Interviewer: The target is a cupin from Chloroflexota, with this sequence: MKPDQQYGPVGSRILFENDLVRVWEISLEPGDHLPLHSHALPYLVVTIEATHVRVVEHDGQTYDPTDAPGDVTFREAGQIHELQNISPSRYVNRLIEIKQPHKREE

The starting minibinder is: NEELTEKEELERDIAEAIKYAIPYFKNKEEIKVLIKFLKKFKEKASPKIKKEIEKTIEELEKELQ

Co-folded model of the target and the binder:
Amino acid sequence: MKPDQQYGPVGSRILFENDLVRVWEISLEPGDHLPLHSHALPYLVVTIEATHVRVVEHDGQTYDPTDAPGDVTFREAGQIHELQNISPSRYVNRLIEIKQPHKREE
Amino acid sequence: NEELTEKEELERDIAEAIKYAIPYFKNKEEIKVLIKFLKKFKEKASPKIKKEIEKTIEELEKELQ
């Protein structure tokens, strides 16, 4: 993908940030989406309110996550996608970015 | 031991990140969700990290009574 492309935030709002972590809430009303965004950090998703959502990967593939509240989802950095709420119910998660040691030396 | 593997370092960083996120799971439903998540994470975590996660689970369970 192109550098400097407009990427939206990885969540709806930041709840907390320090040197080690950034905690987001994603909250999508029916029909809302989280626009194309790029994950520069590894992260966790803790599903709070599950509903029928669709991930549209940058490569064009789509999938519909089946996470239930409390399911563990860990992702490495590097994903570029958008998230759509295609249901009549609200979707809520907490997305926790991990600010890792910036470099590994040999 | 003296040194964690890269996997163990990631697990520790995840556990610490969750601890910072706890105040933002404010109602009992969300706390129950977090406990469920932590239990699943604990099952796959390395032995050194499991104990840290278990302490966090116990604290959260006390808040629910």

Designer: All structures and binding outcomes here come from computed models of the complex, not from measurements.

Interviewer: The first trial makes Glu9→Lys + Tyr24→Gln in the binder. Is that neutral for predicted binding?

Designer: No, it's predicted to be beneficial, and this becomes the current lead. In the binder's first helix, Lys9 reaches target His102, where glutamate had no stable partner, and Glu6 gains a salt bridge to target Lys103. In the binder's loop, Gln24 keeps tyrosine's contacts with target Leu15 and Phe16 and adds Val23, but loses a backbone hydrogen bond to Arg94. Either mutation could be responsible.

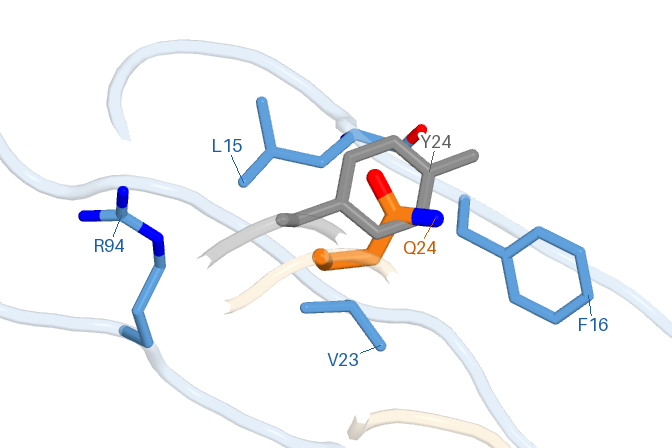
Tyr24→Gln, with the old side chain gray, the new one orange, and target Leu15, Phe16, Val23 and Arg94 blue. The close-ups each come from a single predicted structure, whose polar contacts are dashed; the description keeps to bonds found in a majority of the models.

Interviewer: Does Phe25→Trp + Glu30→Asp reduce the modelled affinity?

Designer: Yes, modelled affinity seems to fall sharply, and no reliable complex emerges. In the current lead, loop residue Phe25 rests on target Val46, Arg94 and Ile96, while the second helix's Glu30 lies against target Ile48. Tryptophan may be too bulky, or aspartate too short.

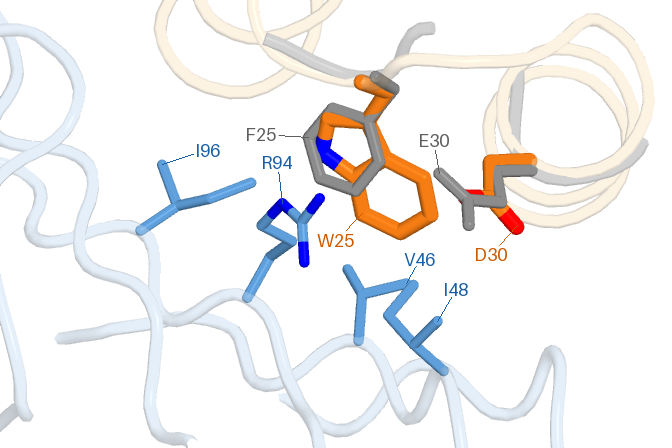
Phe25→Trp + Glu30→Asp laid onto the earlier pose, beside target Val46, Ile48, Arg94 and Ile96.

Interviewer: With Gln24→Ile + Glu30→Phe + Val33→Phe + Leu34→Tyr, is predicted binding tightened or loosened?

Designer: Greatly loosened, by the look of the prediction, which cannot place the binder with confidence. Binder Val33 had sat against target Gly70, and binder Leu34 had grazed target Val46 and Val72. Three new aromatic rings on the second helix may crowd that surface.

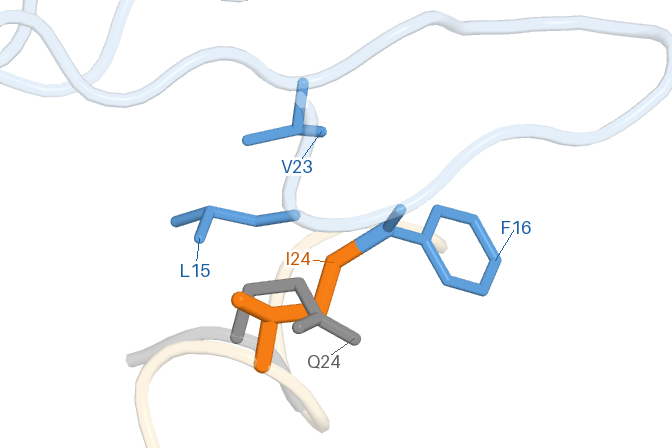
Gln24→Ile, with target Leu15, Phe16 and Val23.

Interviewer: Does Leu10→Ser + Ala17→Gln + Tyr20→Arg + Phe25→Trp lower the expected affinity?

Designer: Yes, it's expected to lower it substantially, and the binding pose becomes uncertain. On the first helix, binder Leu10 had covered target Phe74, binder Ala17 had brushed target Val21, Ile96 and Ile98, and binder Tyr20 had met target Leu20 and Val21. Polar replacements probably suit this greasy surface poorly, though Trp25 may also contribute.

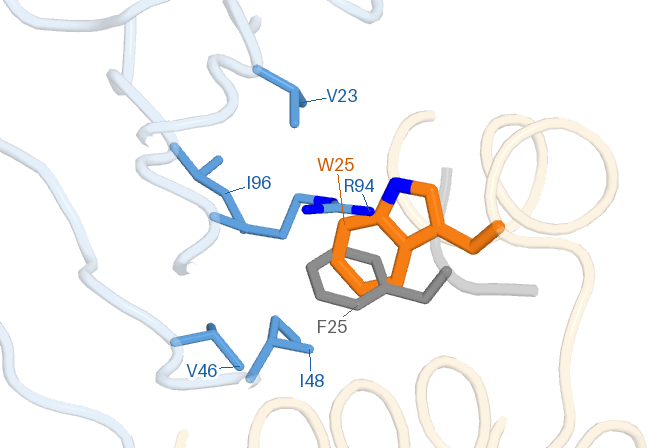
Phe25→Trp among target Val23, Val46, Ile48, Arg94 and Ile96.

Interviewer: Is the Ala21→Leu + Gln24→Met variant a stronger predicted binder than the current lead?

Designer: No, it's predicted to be much weaker. Binder Ala21, on the first helix, touched target Ile96, and leucine also reaches Val23 and Arg94. Binder Met24 trades target Val23 for the backbone bond to Arg94. Meanwhile, the binder's Phe25, Glu6 and Asp13 lose their links to target Ile96, Lys103 and His102, respectively. Leucine may be displacing its neighbours, but its effect isn't isolated.

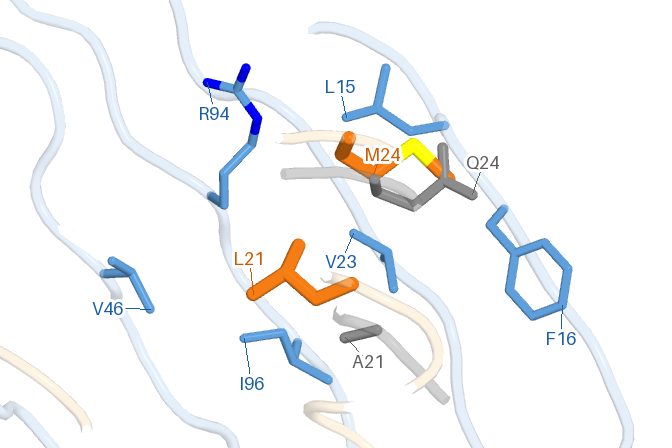
Ala21→Leu + Gln24→Met, with target Leu15, Phe16, Val23, Arg94 and Ile96.

Interviewer: Is Leu34→Pro neutral as far as computed binding goes?

Designer: No, it's computed to be very detrimental. The light contact with target Val46 and Val72 disappears, and binder Ile14 and Phe25 come away from target Ile98 and Ile96, respectively. Proline cannot donate a helix's backbone hydrogen bond, so it plausibly distorts the second helix and disturbs packing farther away.

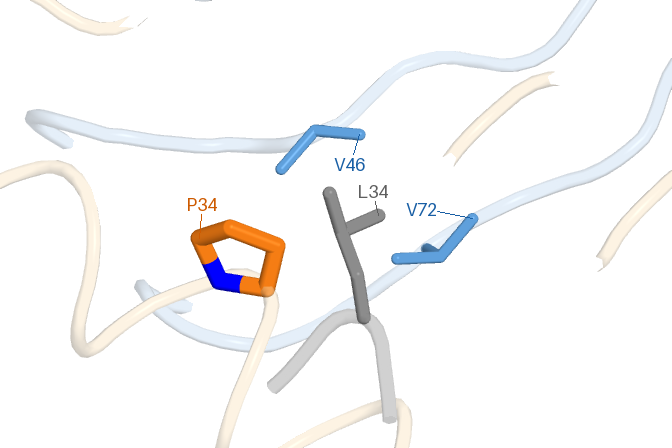
Leu34→Pro, with target Val46 and Val72.

Interviewer: Does Lys9→Leu + Phe25→Gln reduce predicted affinity?

Designer: Yes, predicted affinity seems to drop steeply, with no dependable docking. The binder gives up the lysine that met target His102 and the ring that covered target Val46, Arg94 and Ile96. Polar glutamine is probably a poor substitute on that largely hydrophobic patch, although both mutations may matter.

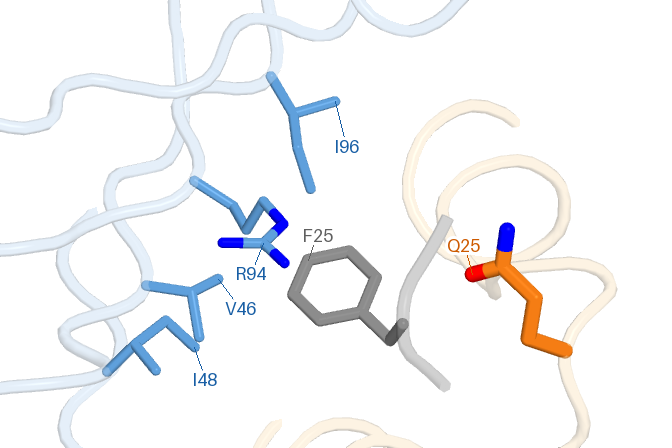
Phe25→Gln laid onto the earlier pose, beside target Val46, Ile48, Arg94 and Ile96.

Interviewer: With Phe37→Ala, does modelled binding tighten or loosen?

Designer: It tightens considerably in the model, so Ala37 joins the current lead. Phenylalanine, on the second helix, lay against target Leu44 and Val72. Alanine keeps Val72 and forms a backbone-to-backbone hydrogen bond with target Gly70. Binder Asp13 also settles against target Pro101 and His102, now bonding to the latter's backbone, though binder Glu6 loses its salt bridge and Ile14 leaves target Ile98. The smaller side chain may let the binder reseat itself.

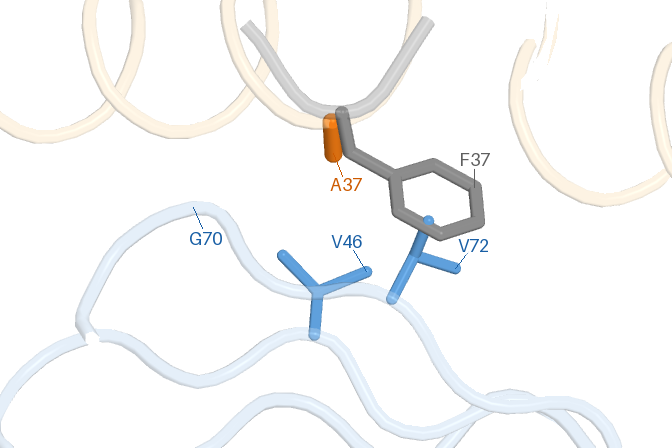
Phe37→Ala, with the old binder laid onto the new pose beside target Val46, Gly70 and Val72.

Interviewer: Does Leu10→Val + Tyr20→Asn + Ala21→Trp + Gln24→Tyr reduce the computed affinity?

Designer: Yes, computed affinity falls a long way, and no convincing arrangement remains. Binder Ala21 had nestled against target Val23 and Ile96, where tryptophan may not fit. The shorter side chains at binder positions 10 and 20 could also uncover target Phe74, Leu20 and Val21.

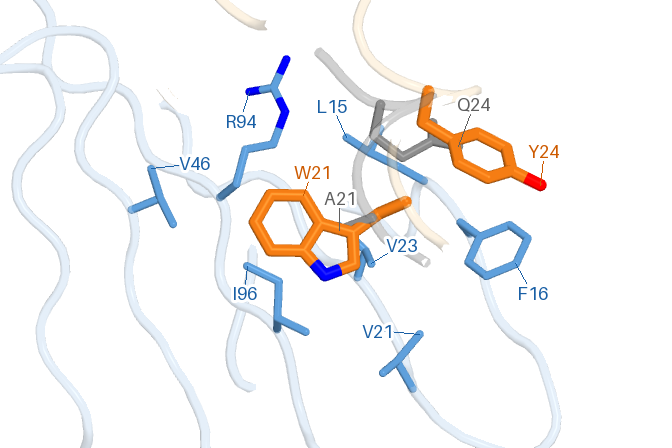
Ala21→Trp + Gln24→Tyr, with target Leu15, Phe16, Val23, Arg94 and Ile96.

Interviewer: Is the Gln24→Leu variant expected to bind more strongly than the current lead?

Designer: No, it's expected to be far weaker. Leucine still touches target Leu15, Phe16 and Val23, but the current lead's backbone bond to target Arg94 goes, as does binder Asp13's packing against target His102. The first trial lost that bond and still improved, so the contacts don't fully explain this drop.

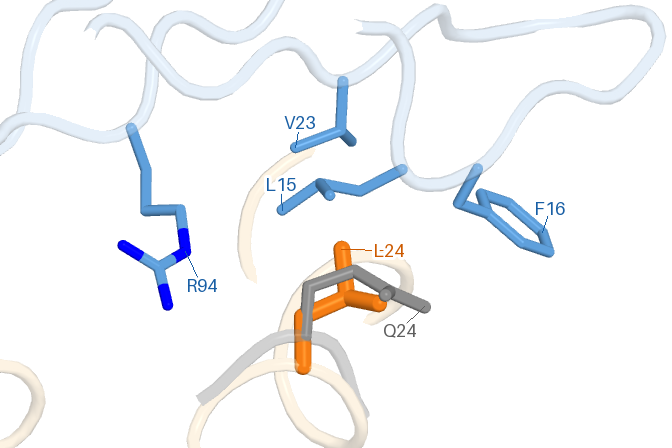
Gln24→Leu, with target Leu15, Phe16, Val23 and Arg94.

Interviewer: Is Gln24→Asp a neutral mutation in the predictions?

Designer: No, it's predicted to be highly detrimental. Aspartate holds none of glutamine's contacts, and binder Lys9 and Asp13 let go of target His102. New contacts elsewhere, including binder Tyr20 against target Phe16, don't compensate. A short, charged side chain is probably ill suited to the target's nonpolar Leu15, Phe16 and Val23.

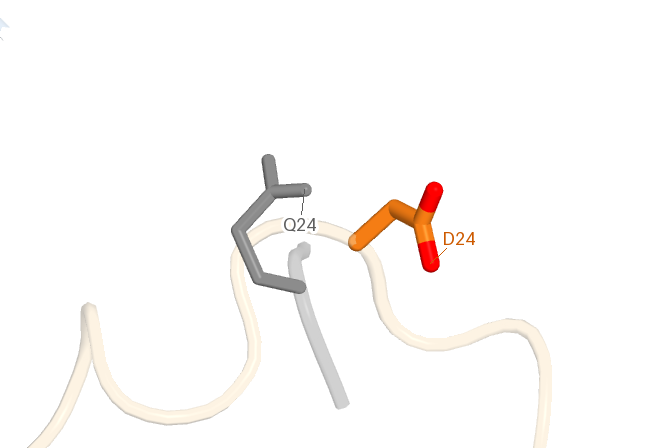
Gln24→Asp, with the old binder laid onto the new pose.

Interviewer: Does Lys9→Leu + Ala17→Ile + Ile18→Met + Val33→Tyr lower the modelled affinity?

Designer: Yes, it seems to fall heavily in the model, leaving the binder's placement unresolved. Binder Ala17 and Ile18 had fitted against target Ile98 and Leu44, respectively, and binder Val33 against target Ile48 and Pro69. Extra bulk on both helices may prevent a close fit, and the lysine that met target His102 is gone too.

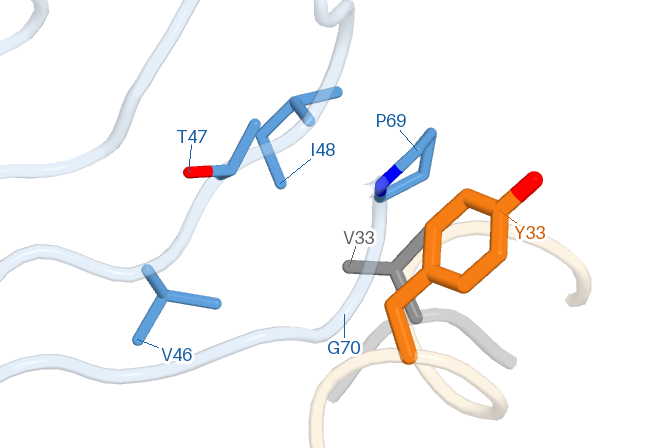
Val33→Tyr, with target Val46, Thr47, Ile48, Pro69 and Gly70.

Interviewer: With Lys9→Asn + Asp13→Trp, is predicted binding tighter or looser?

Designer: Looser, going by the prediction. Binder Asn9 makes no lasting contact, and Trp13 leans on target Gln100 instead of Pro101 and His102. Aspartate's hydrogen bond to the His102 backbone is lost, which suggests that a small polar group suits this spot better than a large ring.

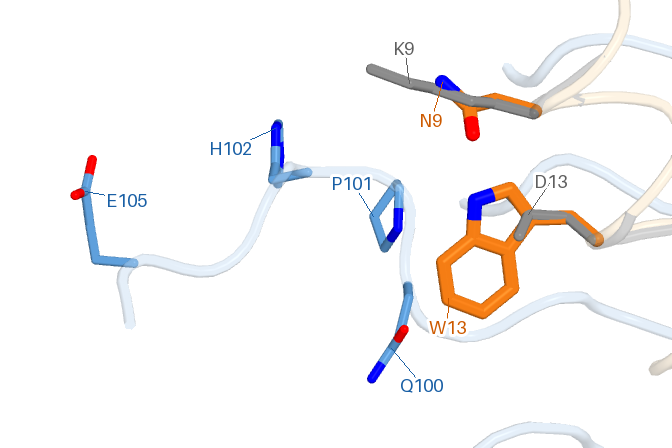
Lys9→Asn + Asp13→Trp, with target Gln100, Pro101, His102 and Glu105.

Interviewer: Does Glu6→Arg + Lys9→Arg reduce the expected affinity?

Designer: No, expected affinity stays about the same, and the current lead stands. Binder Arg6 loses a glancing contact with target His102, Arg9 only skims that histidine, and binder Asp13 stops packing against it. Packing there appears to be fairly dispensable.

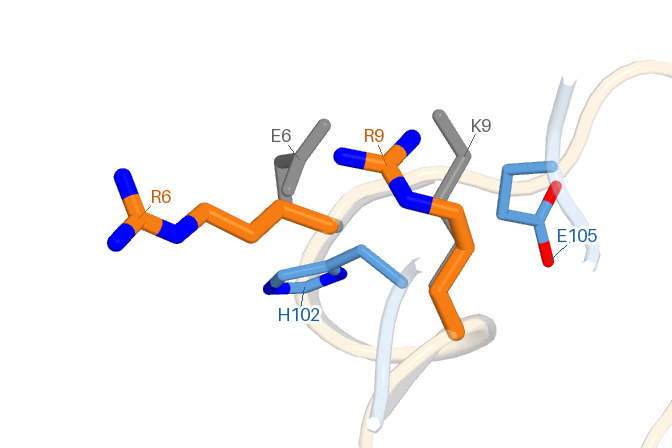
Glu6→Arg + Lys9→Arg, with target His102 and Glu105.

Interviewer: Is the Leu4→Met variant a stronger computed binder than the current lead?

Designer: No, it's computed to be roughly equivalent, and it isn't kept. This position lies in a loop near the binder's N-terminus, where neither side chain consistently meets the target.

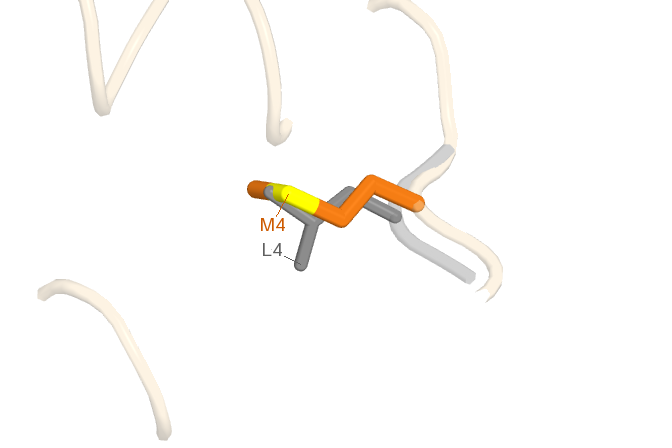
Leu4→Met, with no target residue near enough to draw.

Interviewer: Is Glu6→Pro + Ile14→Lys + Gln24→Phe + Ala37→Phe neutral for predicted binding?

Designer: No, it's predicted to help, and all four are kept. Binder Phe37 now retains the backbone bond to target Gly70 while spreading over Val46, Gly70, Asp71 and Val72, so alanine's earlier advantage may reflect seating more than small size. Binder Phe24 covers target Leu15 and Phe16, giving up Val23 but keeping the Arg94 bond. Binder Lys14 preserves isoleucine's contacts with target Leu44 and Phe74, presumably through its hydrocarbon stem, while binder Pro6 has no stable partner.

Elsewhere, binder Tyr20 and Glu30 pick up target Phe16 and Ile48, respectively. Binder Lys9 leaves target His102, and binder Lys26 approaches the target's similarly charged Arg13. No single mutation can take the credit.

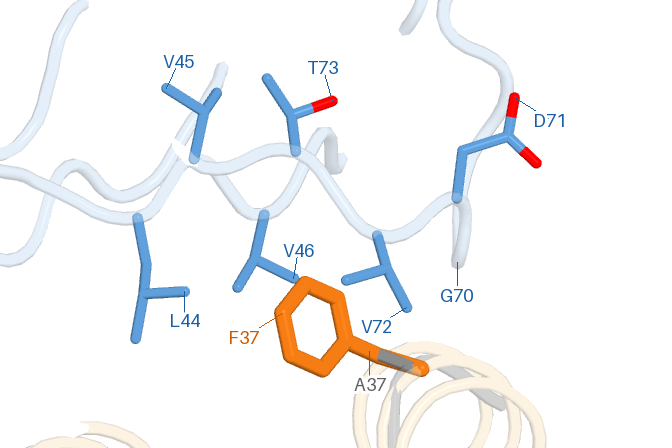
Ala37→Phe, with target Leu44, Val46, Gly70, Asp71 and Val72.

Interviewer: Which design comes out best overall?

Designer: That one, with a confidently modelled interface and far better predicted binding than the start. Its net mutations are Glu6→Pro + Glu9→Lys + Ile14→Lys + Tyr24→Phe, giving: NEELTPKEKLERDKAEAIKYAIPFFKNKEEIKVLIKFLKKFKEKASPKIKKEIEKTIEELEKELQ

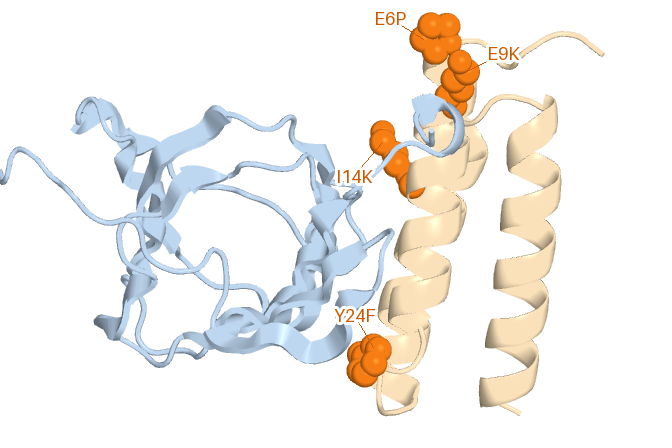
The final complex, with the target pale blue, the binder pale orange and side chains that differ from the start as orange spheres.

Interviewer: What does this target want from a binder?

Designer: The predictions favor close hydrophobic coverage of its strands. On the first helix, that means Leu10, Ile18 and a hydrocarbon stretch at 14 over target Phe74 and Leu44, aromatic Tyr20 over target Phe16, Leu20 and Val21, and a small Ala21 against target Val23 and Ile96. Binder Asp13 looks worth keeping beside target Pro101.

In the binder's loop, they favor glutamine or phenylalanine at 24, and Phe25 against target Val46, Ile48 and Arg94. On the second helix, the best model pairs Glu30 with target Arg94 and Lys40 with target Asp71 in salt bridges. Binder position 37 can be alanine or phenylalanine, apparently doing best when its backbone bonds to target Gly70.

The predictions argue against leucine or aspartate at binder position 24 and proline at 34. Less certainly, since these mutations came in groups, they disfavor replacing Phe25, adding bulk at 17, 21 or 33, and making 10 or 20 more polar.